Sequence changes in an antibody Fv against ASC, taken one mutant at a time

The target is ASC (apoptosis-associated speck-like protein containing a CARD) from Hyloidea, possibly a single domain of it.

Target sequence: MSGYTSQETTKMEDQGAAAGDENHFVDEHRTELIQRVTLVSPILDDLLQLRLLTCEAYNKVRRIQTSEDQMRELYDYVNSWGSKDKDKFLQSLIKHNSPLIRDLEGS

Starting antibody Fv, heavy chain H: and light chain L:, each numbered straight through from its first residue: VH: EVQLVESGGGLVQPGGSLRLSCAASGFTFSYSSAHWVRQAPGKGLEWVASIDLSSGDTYYADSVKGRFTISADTSKNTAYLQMNSLRAEDTAVYYCARESVPRPGSLFIESYYWGQGTLVTVSS VL: DIQMTQSPSSLSASVGDRVTITCRASQDIGFLLAWYQQKPGKAPKLLIYSADRLYSGVPSRFSGSRSGTDFTLTISSLQPEDFATYYCQQFDIVTRIRTFGQGTKVEIK

In silico complex, binder last:
Amino acid sequence: MSGYTSQETTKMEDQGAAAGDENHFVDEHRTELIQRVTLVSPILDDLLQLRLLTCEAYNKVRRIQTSEDQMRELYDYVNSWGSKDKDKFLQSLIKHNSPLIRDLEGS
Amino acid sequence: EVQLVESGGGLVQPGGSLRLSCAASGFTFSYSSAHWVRQAPGKGLEWVASIDLSSGDTYYADSVKGRFTISADTSKNTAYLQMNSLRAEDTAVYYCARESVPRPGSLFIESYYWGQGTLVTVSS
Amino acid sequence: DIQMTQSPSSLSASVGDRVTITCRASQDIGFLLAWYQQKPGKAPKLLIYSADRLYSGVPSRFSGSRSGTDFTLTISSLQPEDFATYYCQQFDIVTRIRTFGQGTKVEIK
């Protein structure tokens, strides 16, 4: 995790510290996404291009044998991302897995 | 019951400034955004700016970047649009809207409210 | 930049008609597209979000669909209160930029 944002509070309007990482769509539906996203490579390609994965991380996930384990490994990186970066992951999911994301939106 | 009331519109010369306010009354959920959308006379809708009220993040249309600033005062439940370096093409009715979702990143829209608009006229 | 091309720009219809309005995106935008209704002198109202989700309180005669980059709003049986201008709007979840189509005016025949 980058240190761009220290633990120091910034002077902003009193926005409660976002519980957003735990409440984010990709975190809420972690289990379903791990089980149901079967083609992971296009998502990894997007995340590499967006610089959310290093080449090393990308290659590590690509070499994993099953989609479920690929997604589990990917979530080790996702868990440290802020809400804006999780939005980029969600954008890739929407692009490559629209029916799944639509189904989960209704749940 | 939520009501949104815009104010601050009026006549201003090119290069001038105006500050629009959008006062909300009623309960507001933590994961709320405020939006400004404008409509030039006889024209369609154009999104102008948004603010995420939980994070303070702001977003702007290219046509207004560098000239307009969206802000909010959560203690007053009010969003603002500071408009500087106004041009004739900024003439429009300015609507505010408030959107809420149950959690960050949610695709479910819990509520979406609009004000009735305030007219900004930029002319010599 | 993403452009939304809405068609037709206007149409005339009678009460009871099935009305279809189309928005086409210039590139793949996923399903984050909304439809709004606006009557003269009034603020817009949200009808549909996420391409086909009906907003709370909107009559079931309104529906949305998506095929690729083509999005459709359908009014299954036009009512007198449905004569209005309709706008599509795409939402980019990453940049948070919103882009409206140019609108479709639905007029009484």

Both the structures and the effects of the changes described here were computed, the effects being read from how favorably a structure prediction model judged each interface; nothing was measured.

Once the H:Asp57 to Ser variant was adopted, the binder was predicted to hold the target much more loosely. H:Asp57 sits in CDR-H2, where it formed a salt bridge with target Lys84. The model could not place Ser57 with any confidence. Ser is neutral and shorter, so it cannot replace that charge pairing, which probably accounts for at least part of the loss. The working design kept Asp57.

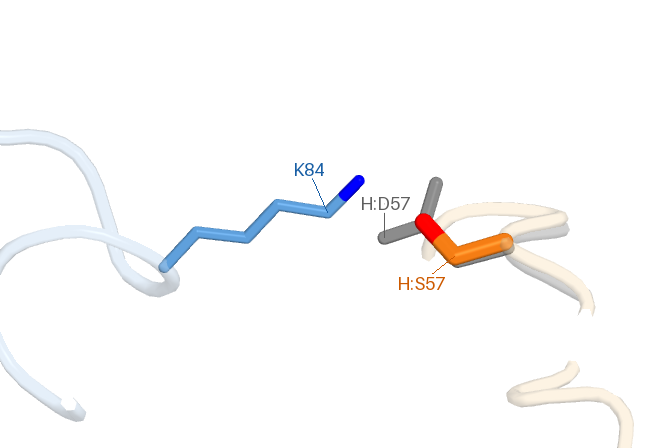
H:Asp57 to Ser, with the variant laid onto the earlier design's pose and target Lys84 drawn; the old side chain is gray, the new one orange and the target blue. Throughout, dashed lines are the polar contacts of just the one model drawn; the text follows the consensus of the predictions, so the two can differ.

Variant L:Ser50 to Arg, judged against the target: a predicted loss in affinity. This CDR-L2 serine made two hydrogen bonds, one from its backbone to target Arg102 and one to target Glu105. The modelled position of Arg50 was too uncertain to read contacts from. A long, positively charged side chain beside target Arg102 likely brings crowding and like-charge repulsion, even with an acidic residue nearby. Ser50 stayed.

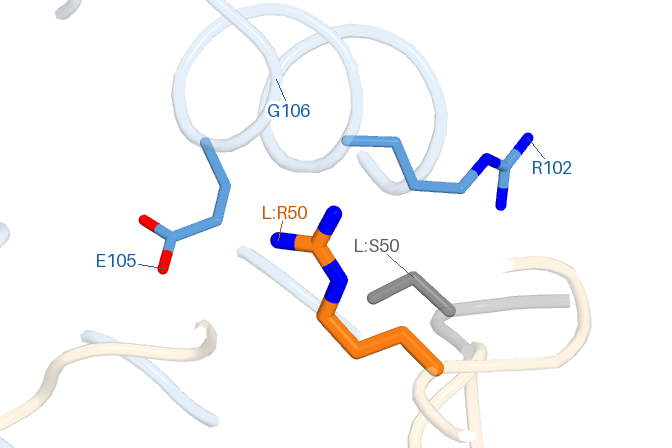
L:Ser50 to Arg, with target Arg102, Glu105 and Gly106 drawn.

The H:Gly105 to Ser mutant was predicted to be a stronger binder than the working design, and it took over that role. Gly105, in CDR-H3, had only slight contact with target His24, Phe25 and Leu90. Ser105 rested against His24 and Phe25 and added a hydrogen bond to target Glu28. The likely benefit is a small polar group where glycine offered no side chain at all.

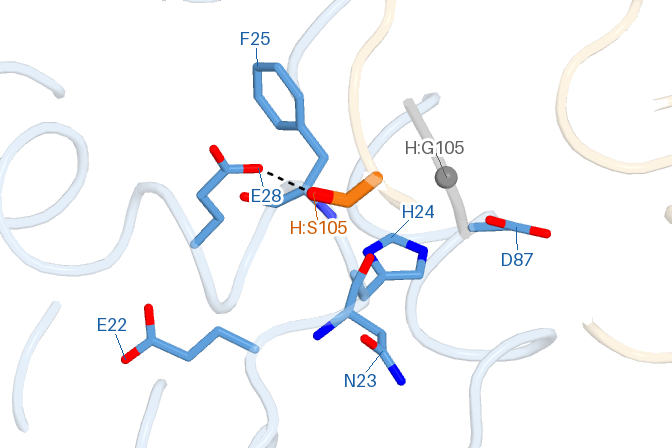
H:Gly105 to Ser, with target Glu22, Asn23, His24, Phe25, Glu28 and Asp87 drawn.

The H:Arg103 to Ser mutant was predicted to show much weaker binding than the working design. Also in CDR-H3, Arg103 lay against target Glu28 and formed a salt bridge with it. Ser103 had no lasting contact with the target. A short neutral side chain can supply neither the reach nor the positive charge, which probably explains the drop. Arg103 was retained.

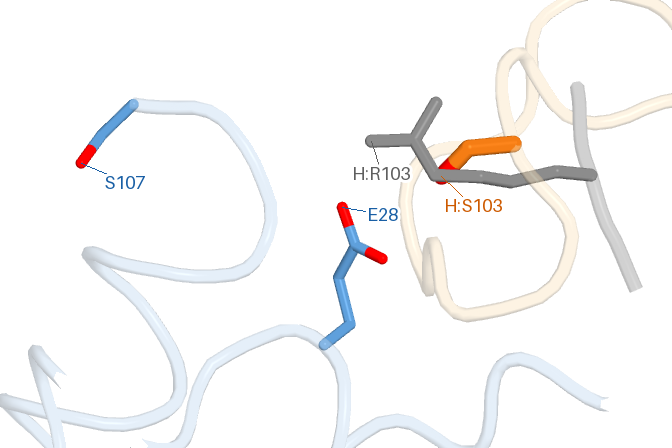
H:Arg103 to Ser, with target Glu28 and Ser107 drawn.

Flag on L:Arg53 to Glu: a large predicted affinity loss. In the working design this CDR-L2 arginine used its side chain to hydrogen-bond the backbone of target Arg102, and it paired with target Glu105 in a salt bridge, despite sitting close to the like charge of Arg102. Glu53 instead made a hydrogen bond to target Ser107. Reversing the charge gives up the attraction to Glu105 and probably replaces it with repulsion. Arg53 remained in place.

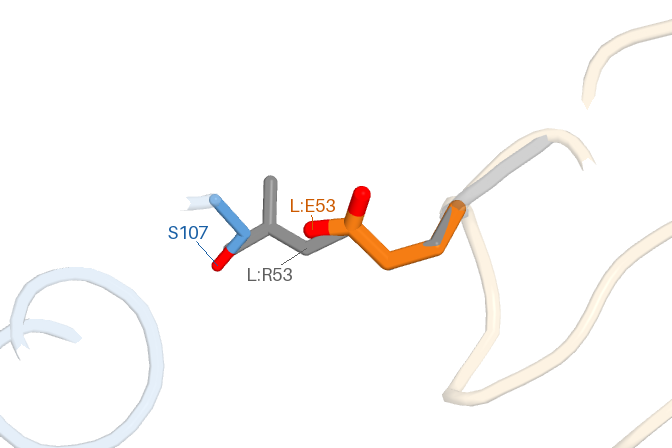
L:Arg53 to Glu, with the old binder laid onto the new pose and target Ser107 drawn.

Predicted affinity after H:Leu107 to His stood far below that of the working design. Leu107, in CDR-H3, nestled against target Phe25 and the side of target Glu105. No reliable placement came out for His107. Histidine is more polar than leucine and probably makes a poorer partner for the greasy Phe25. The leucine was kept.

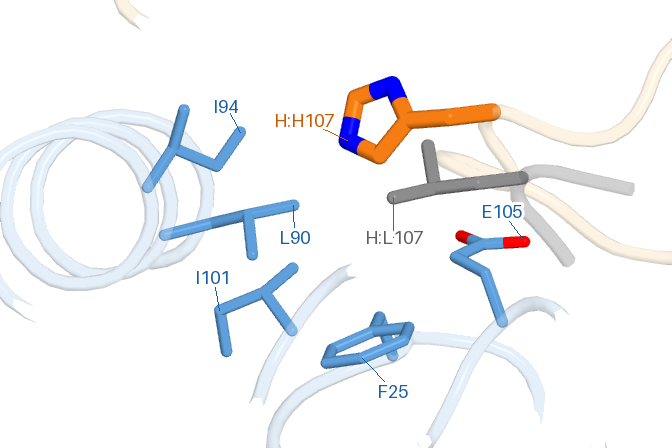
H:Leu107 to His, with target Phe25, Leu90, Ile94, Ile101 and Glu105 drawn.

With L:Ile93 changed to Asn, the binder was predicted to grip the target far more loosely. Ile93 belongs to CDR-L3 and sat against target Leu90 and Gln91. The model was unsure where Asn93 would go. Asn is polar and gives little hydrophobic contact, a likely handicap next to Leu90. The working design went on with Ile93.

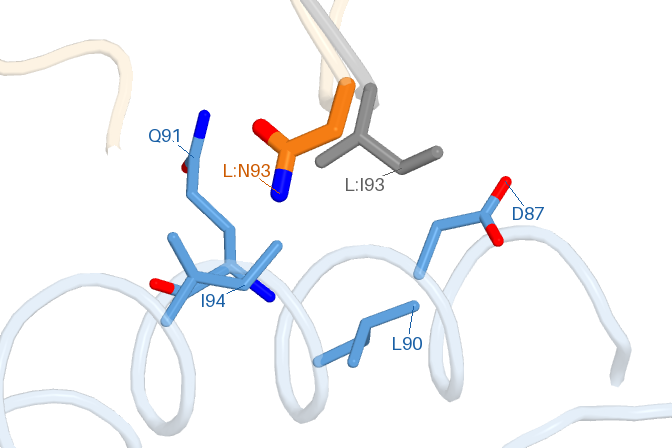
L:Ile93 to Asn, with the variant laid onto the earlier design's pose and target Asp87, Leu90, Gln91 and Ile94 drawn.

Variant L:Asp52 to Ile, judged against the target: a predicted loss in affinity. Asp52, in CDR-L2, formed a salt bridge with target Arg102. Ile52 touched target Gly106 instead, in a different overall pose. An uncharged side chain cannot pair with the arginine, and contact with a glycine was probably poor compensation. Asp52 was carried on.

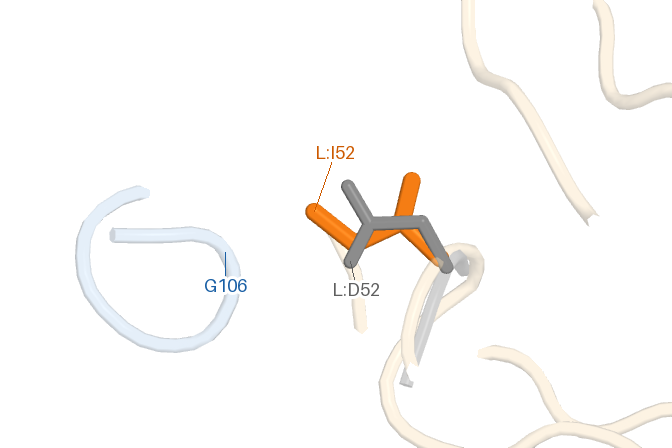
L:Asp52 to Ile, with the old binder laid onto the new pose and target Gly106 drawn.

The mutant combining H:Ser105 to Trp with L:Ile93 to Arg was predicted to be a much weaker binder than the working design. Ser105 had been touching target His24 and Phe25 and hydrogen-bonding Glu28, while Ile93 covered Leu90 and Gln91. Neither replacement could be placed with confidence. Bulk at the first position and charge at the second may both have hurt, but the pair was tested together, so the blame cannot be divided. Neither change was kept.

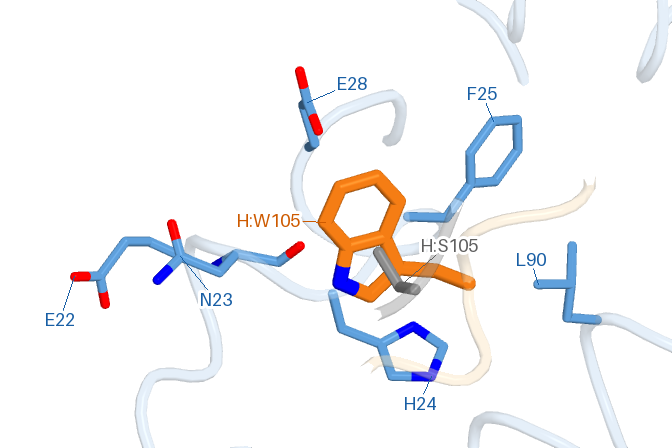
H:Ser105 to Trp, with target Glu22, Asn23, His24, Phe25, Glu28 and Leu90 drawn.

The L:Phe31 to Ile mutant was expected to show far weaker predicted binding than the working design. Phe31, in CDR-L1, reached across target Ile94, Ser98, Ile101 and Arg102. Ile31 had no dependable modelled position. Isoleucine is also hydrophobic, so greasiness alone does not seem to be enough; the smaller side chain, lacking the flat aromatic ring, probably covers less of this patch. Phe31 stayed.

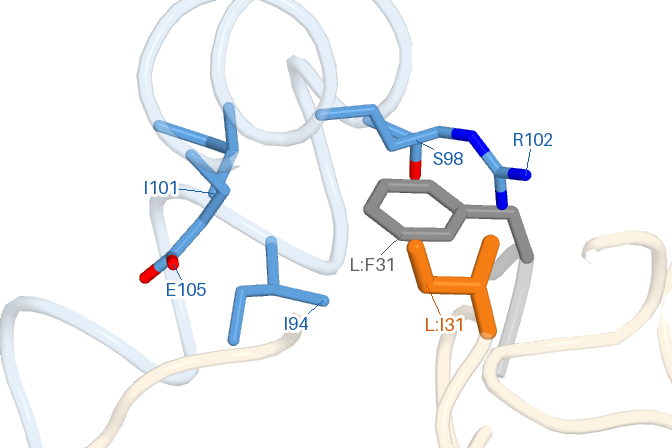
L:Phe31 to Ile, with target Ile94, Ser98, Ile101, Arg102 and Glu105 drawn.

Flag on H:Ser105 to Glu: a large predicted affinity loss. The serine being replaced was the one touching target His24 and Phe25 and hydrogen-bonding target Glu28. Glu105 was not placed confidently. Putting a negative charge near Glu28 probably turns a favorable neighbor into a repulsive one. The working design still carried Ser105.

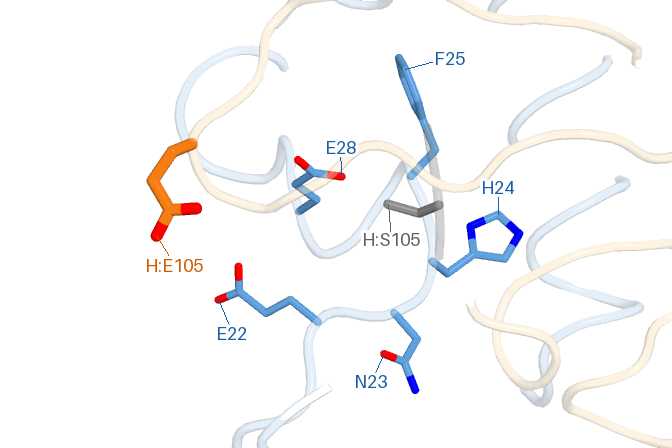
H:Ser105 to Glu, with the variant laid onto the earlier design's pose and target Glu22, Asn23, His24, Phe25 and Glu28 drawn.

Predicted affinity after L:Ile93 to Tyr stood below that of the working design. Tyr93 kept contact with target Leu90 and touched Asp87, but no longer covered Gln91, and the pose shifted. Contacts even appeared elsewhere: H:Asp57 with target Lys84, H:Leu107 with Ile94, and L:Val94 with Asp87. The contact list therefore doesn't explain the loss, though the larger ring may simply fit less well than isoleucine. Ile93 was kept again.

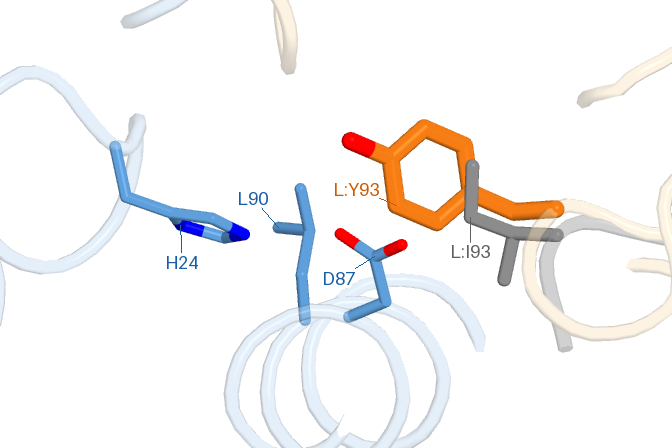
L:Ile93 to Tyr, with the old binder laid onto the new pose and target His24, Asp87 and Leu90 drawn.

With the L:Gly30 to Tyr change adopted, the binder was predicted to hold the target more tightly, and this mutant became the working design. Gly30, in CDR-L1, had made only marginal contact with target Ile94. Tyr30 lay against both Ile94 and Lys95, with a shift in the pose. A large aromatic side chain probably adds useful surface contact where glycine had none to give.

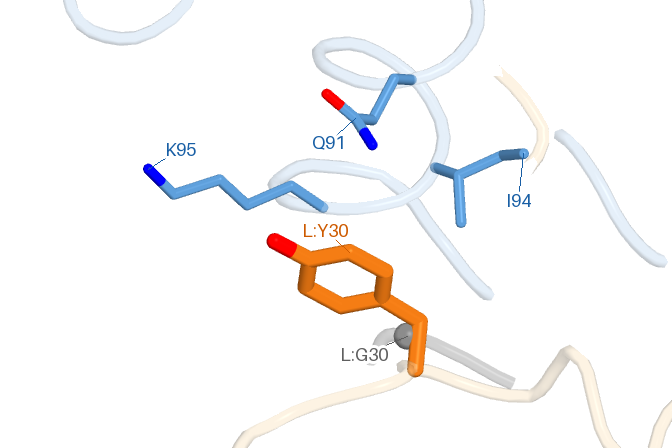
L:Gly30 to Tyr, with target Gln91, Ile94 and Lys95 drawn.

Variant H:Asp57 to Gln, judged against the target: no real change in predicted affinity. In the working design of that moment, Asp57 was only grazing target Lys84, without the salt bridge seen at the start, and Gln57 did much the same. The pose shifted, H:Ser105 gained contact with target Phe25, and H:Arg103 lost its packing against Glu28. With no salt bridge to lose, swapping the charge for a polar group probably cost little. Asp57 was carried on.

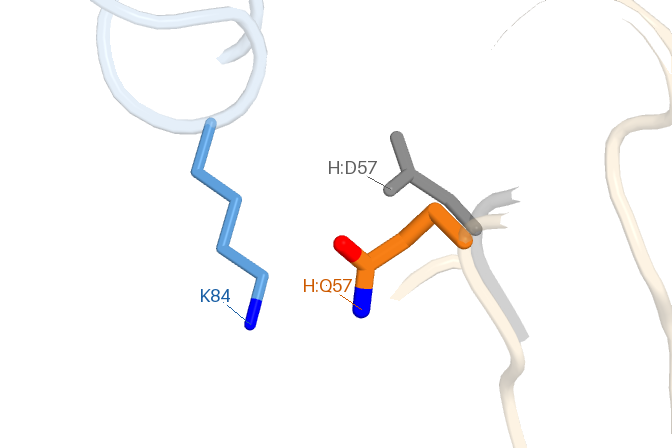
H:Asp57 to Gln, with the old binder laid onto the new pose and target Lys84 drawn.

The mutant joining H:Gly56 to Leu with H:Ser105 to Gly was predicted to be a stronger binder than the working design, and replaced it. Position 56, in CDR-H2, had no steady target contact before or after. Ser105 gave up hydrogen bonds to target His24 and Asp87, leaving Gly105 with light contact only. Meanwhile H:Asp57 regained its salt bridge with Lys84, and H:Arg103 now touched Asn23. Those neighboring gains may be the reason, but which change brought them about cannot be told from the pair.

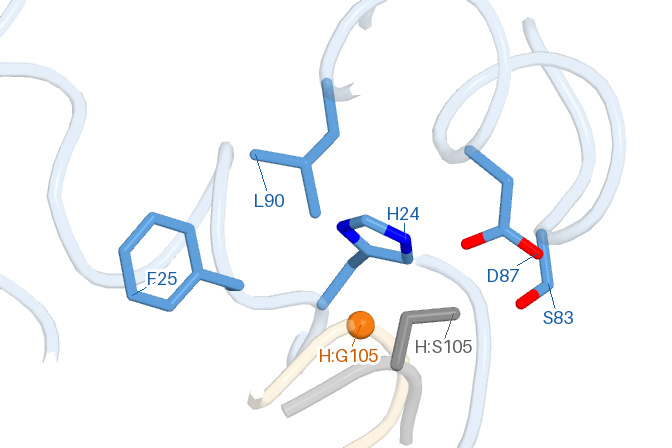
H:Ser105 to Gly, with target His24, Phe25, Ser83, Asp87 and Leu90 drawn.

The H:Arg103 to Trp mutant was predicted to show weaker binding than the working design. Arg103 was by then doing a lot: a salt bridge with target Glu28, a hydrogen bond to Asn23, and contact with Asn23, His24 and Phe25. Trp103 still lay against Phe25 and Glu28, but H:Pro104 lost its contact with His24. Tryptophan brings bulk without the positive charge, so the lost pairing with Glu28 is the likely cost. Arg103 stayed.

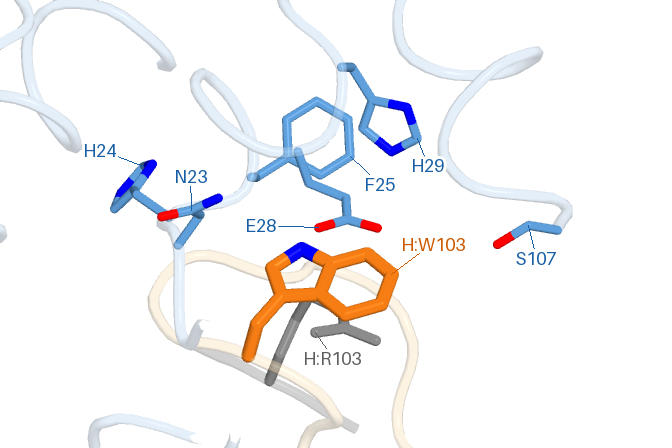
H:Arg103 to Trp, with target Asn23, His24, Phe25, Glu28, His29 and Ser107 drawn.

Flag on L:Tyr30 to Asp: a large predicted affinity loss. Tyr30 had covered target Ile94 and Lys95; Asp30 touched only Ile94, and H:Arg103 lost its hydrogen bond to Asn23. A negative charge near Lys95 might have been expected to help, yet no pairing appeared. The smaller, charged side chain is probably a poor match for Ile94. The working design kept Tyr30.

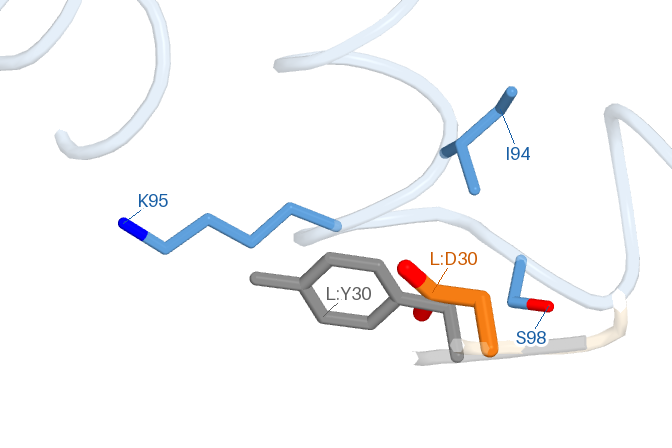
L:Tyr30 to Asp, with target Ile94, Lys95 and Ser98 drawn.

Predicted affinity after H:Asp57 to Thr stood below that of the working design. Asp57 had both packed against target Lys84 and formed a salt bridge with it; Thr57 had no steady contact with the target. The pose shifted, with H:Gly105, H:Leu107 and L:Phe31 picking up contacts while H:Arg103 lost its hold on Asn23 and His24. Threonine has no charge to offer Lys84, a likely part of the loss. Asp57 was retained.

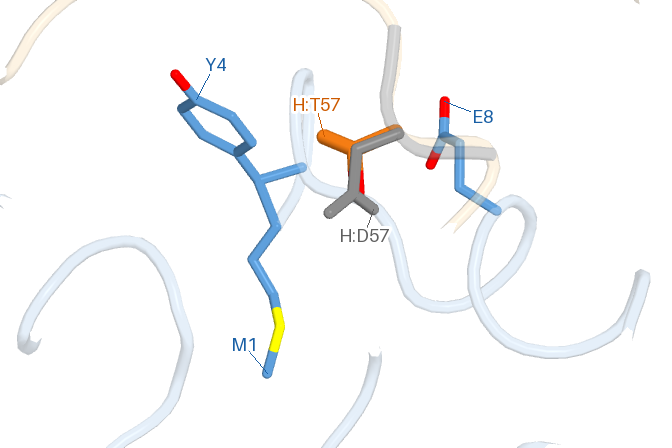
H:Asp57 to Thr, with the old binder laid onto the new pose and target Met1, Tyr4 and Glu8 drawn.

The best design overall is therefore the one that entered with H:Leu56 and H:Gly105, on top of L:Tyr30. It differs from the start only at H:56 and L:30, since H:105 returned to glycine, and it is predicted to bind far better than the starting design.

Final design: VH: EVQLVESGGGLVQPGGSLRLSCAASGFTFSYSSAHWVRQAPGKGLEWVASIDLSSLDTYYADSVKGRFTISADTSKNTAYLQMNSLRAEDTAVYYCARESVPRPGSLFIESYYWGQGTLVTVSS VL: DIQMTQSPSSLSASVGDRVTITCRASQDIYFLLAWYQQKPGKAPKLLIYSADRLYSGVPSRFSGSRSGTDFTLTISSLQPEDFATYYCQQFDIVTRIRTFGQGTKVEIK

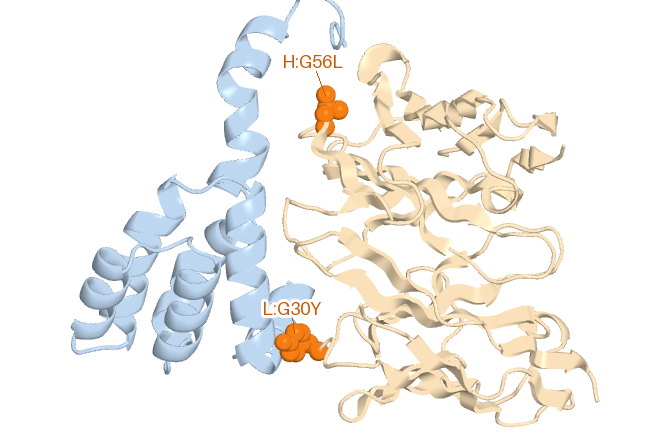
The whole final complex, with the target in pale blue, the binder in pale orange, and the side chains that differ from the start as orange spheres.

What does this target want from a binder, as far as the predictions go? On the heavy chain, they favor an acidic Asp57 facing target Lys84: Ser and Thr both lost, and Gln broke even only when the salt bridge was already absent. They favor a long, positive Arg103 facing Glu28, where neither a small Ser nor a bulky Trp would do. Leu107 should stay hydrophobic, judging by the one polar swap tried. At H:105, keep it small: Ser beat Gly early on, Gly returned in a winning pair, and Glu did badly. Trp failed there only alongside a second change, so that warning is softer. Leu56 came in with that winning pair, and its own value is unknown.

On the light chain, the predictions favor aromatic side chains in CDR-L1: Tyr30 over Gly or Asp against Ile94 and Lys95, and Phe31 over Ile across the neighboring patch. In CDR-L2 they favor a small Ser50, an acidic Asp52 for Arg102, and a basic Arg53 near Glu105; avoid extra bulk and positive charge at 50, loss of charge at 52, and charge reversal at 53. In CDR-L3, Ile93 suits Leu90 and Gln91 better than polar Asn or larger Tyr, while Arg was tried only in a failing pair. L:Val94 and L:Arg96, which touch Lys88 and Gln91 and pair with Asp87 respectively, were never varied, so their importance is inferred from contacts alone.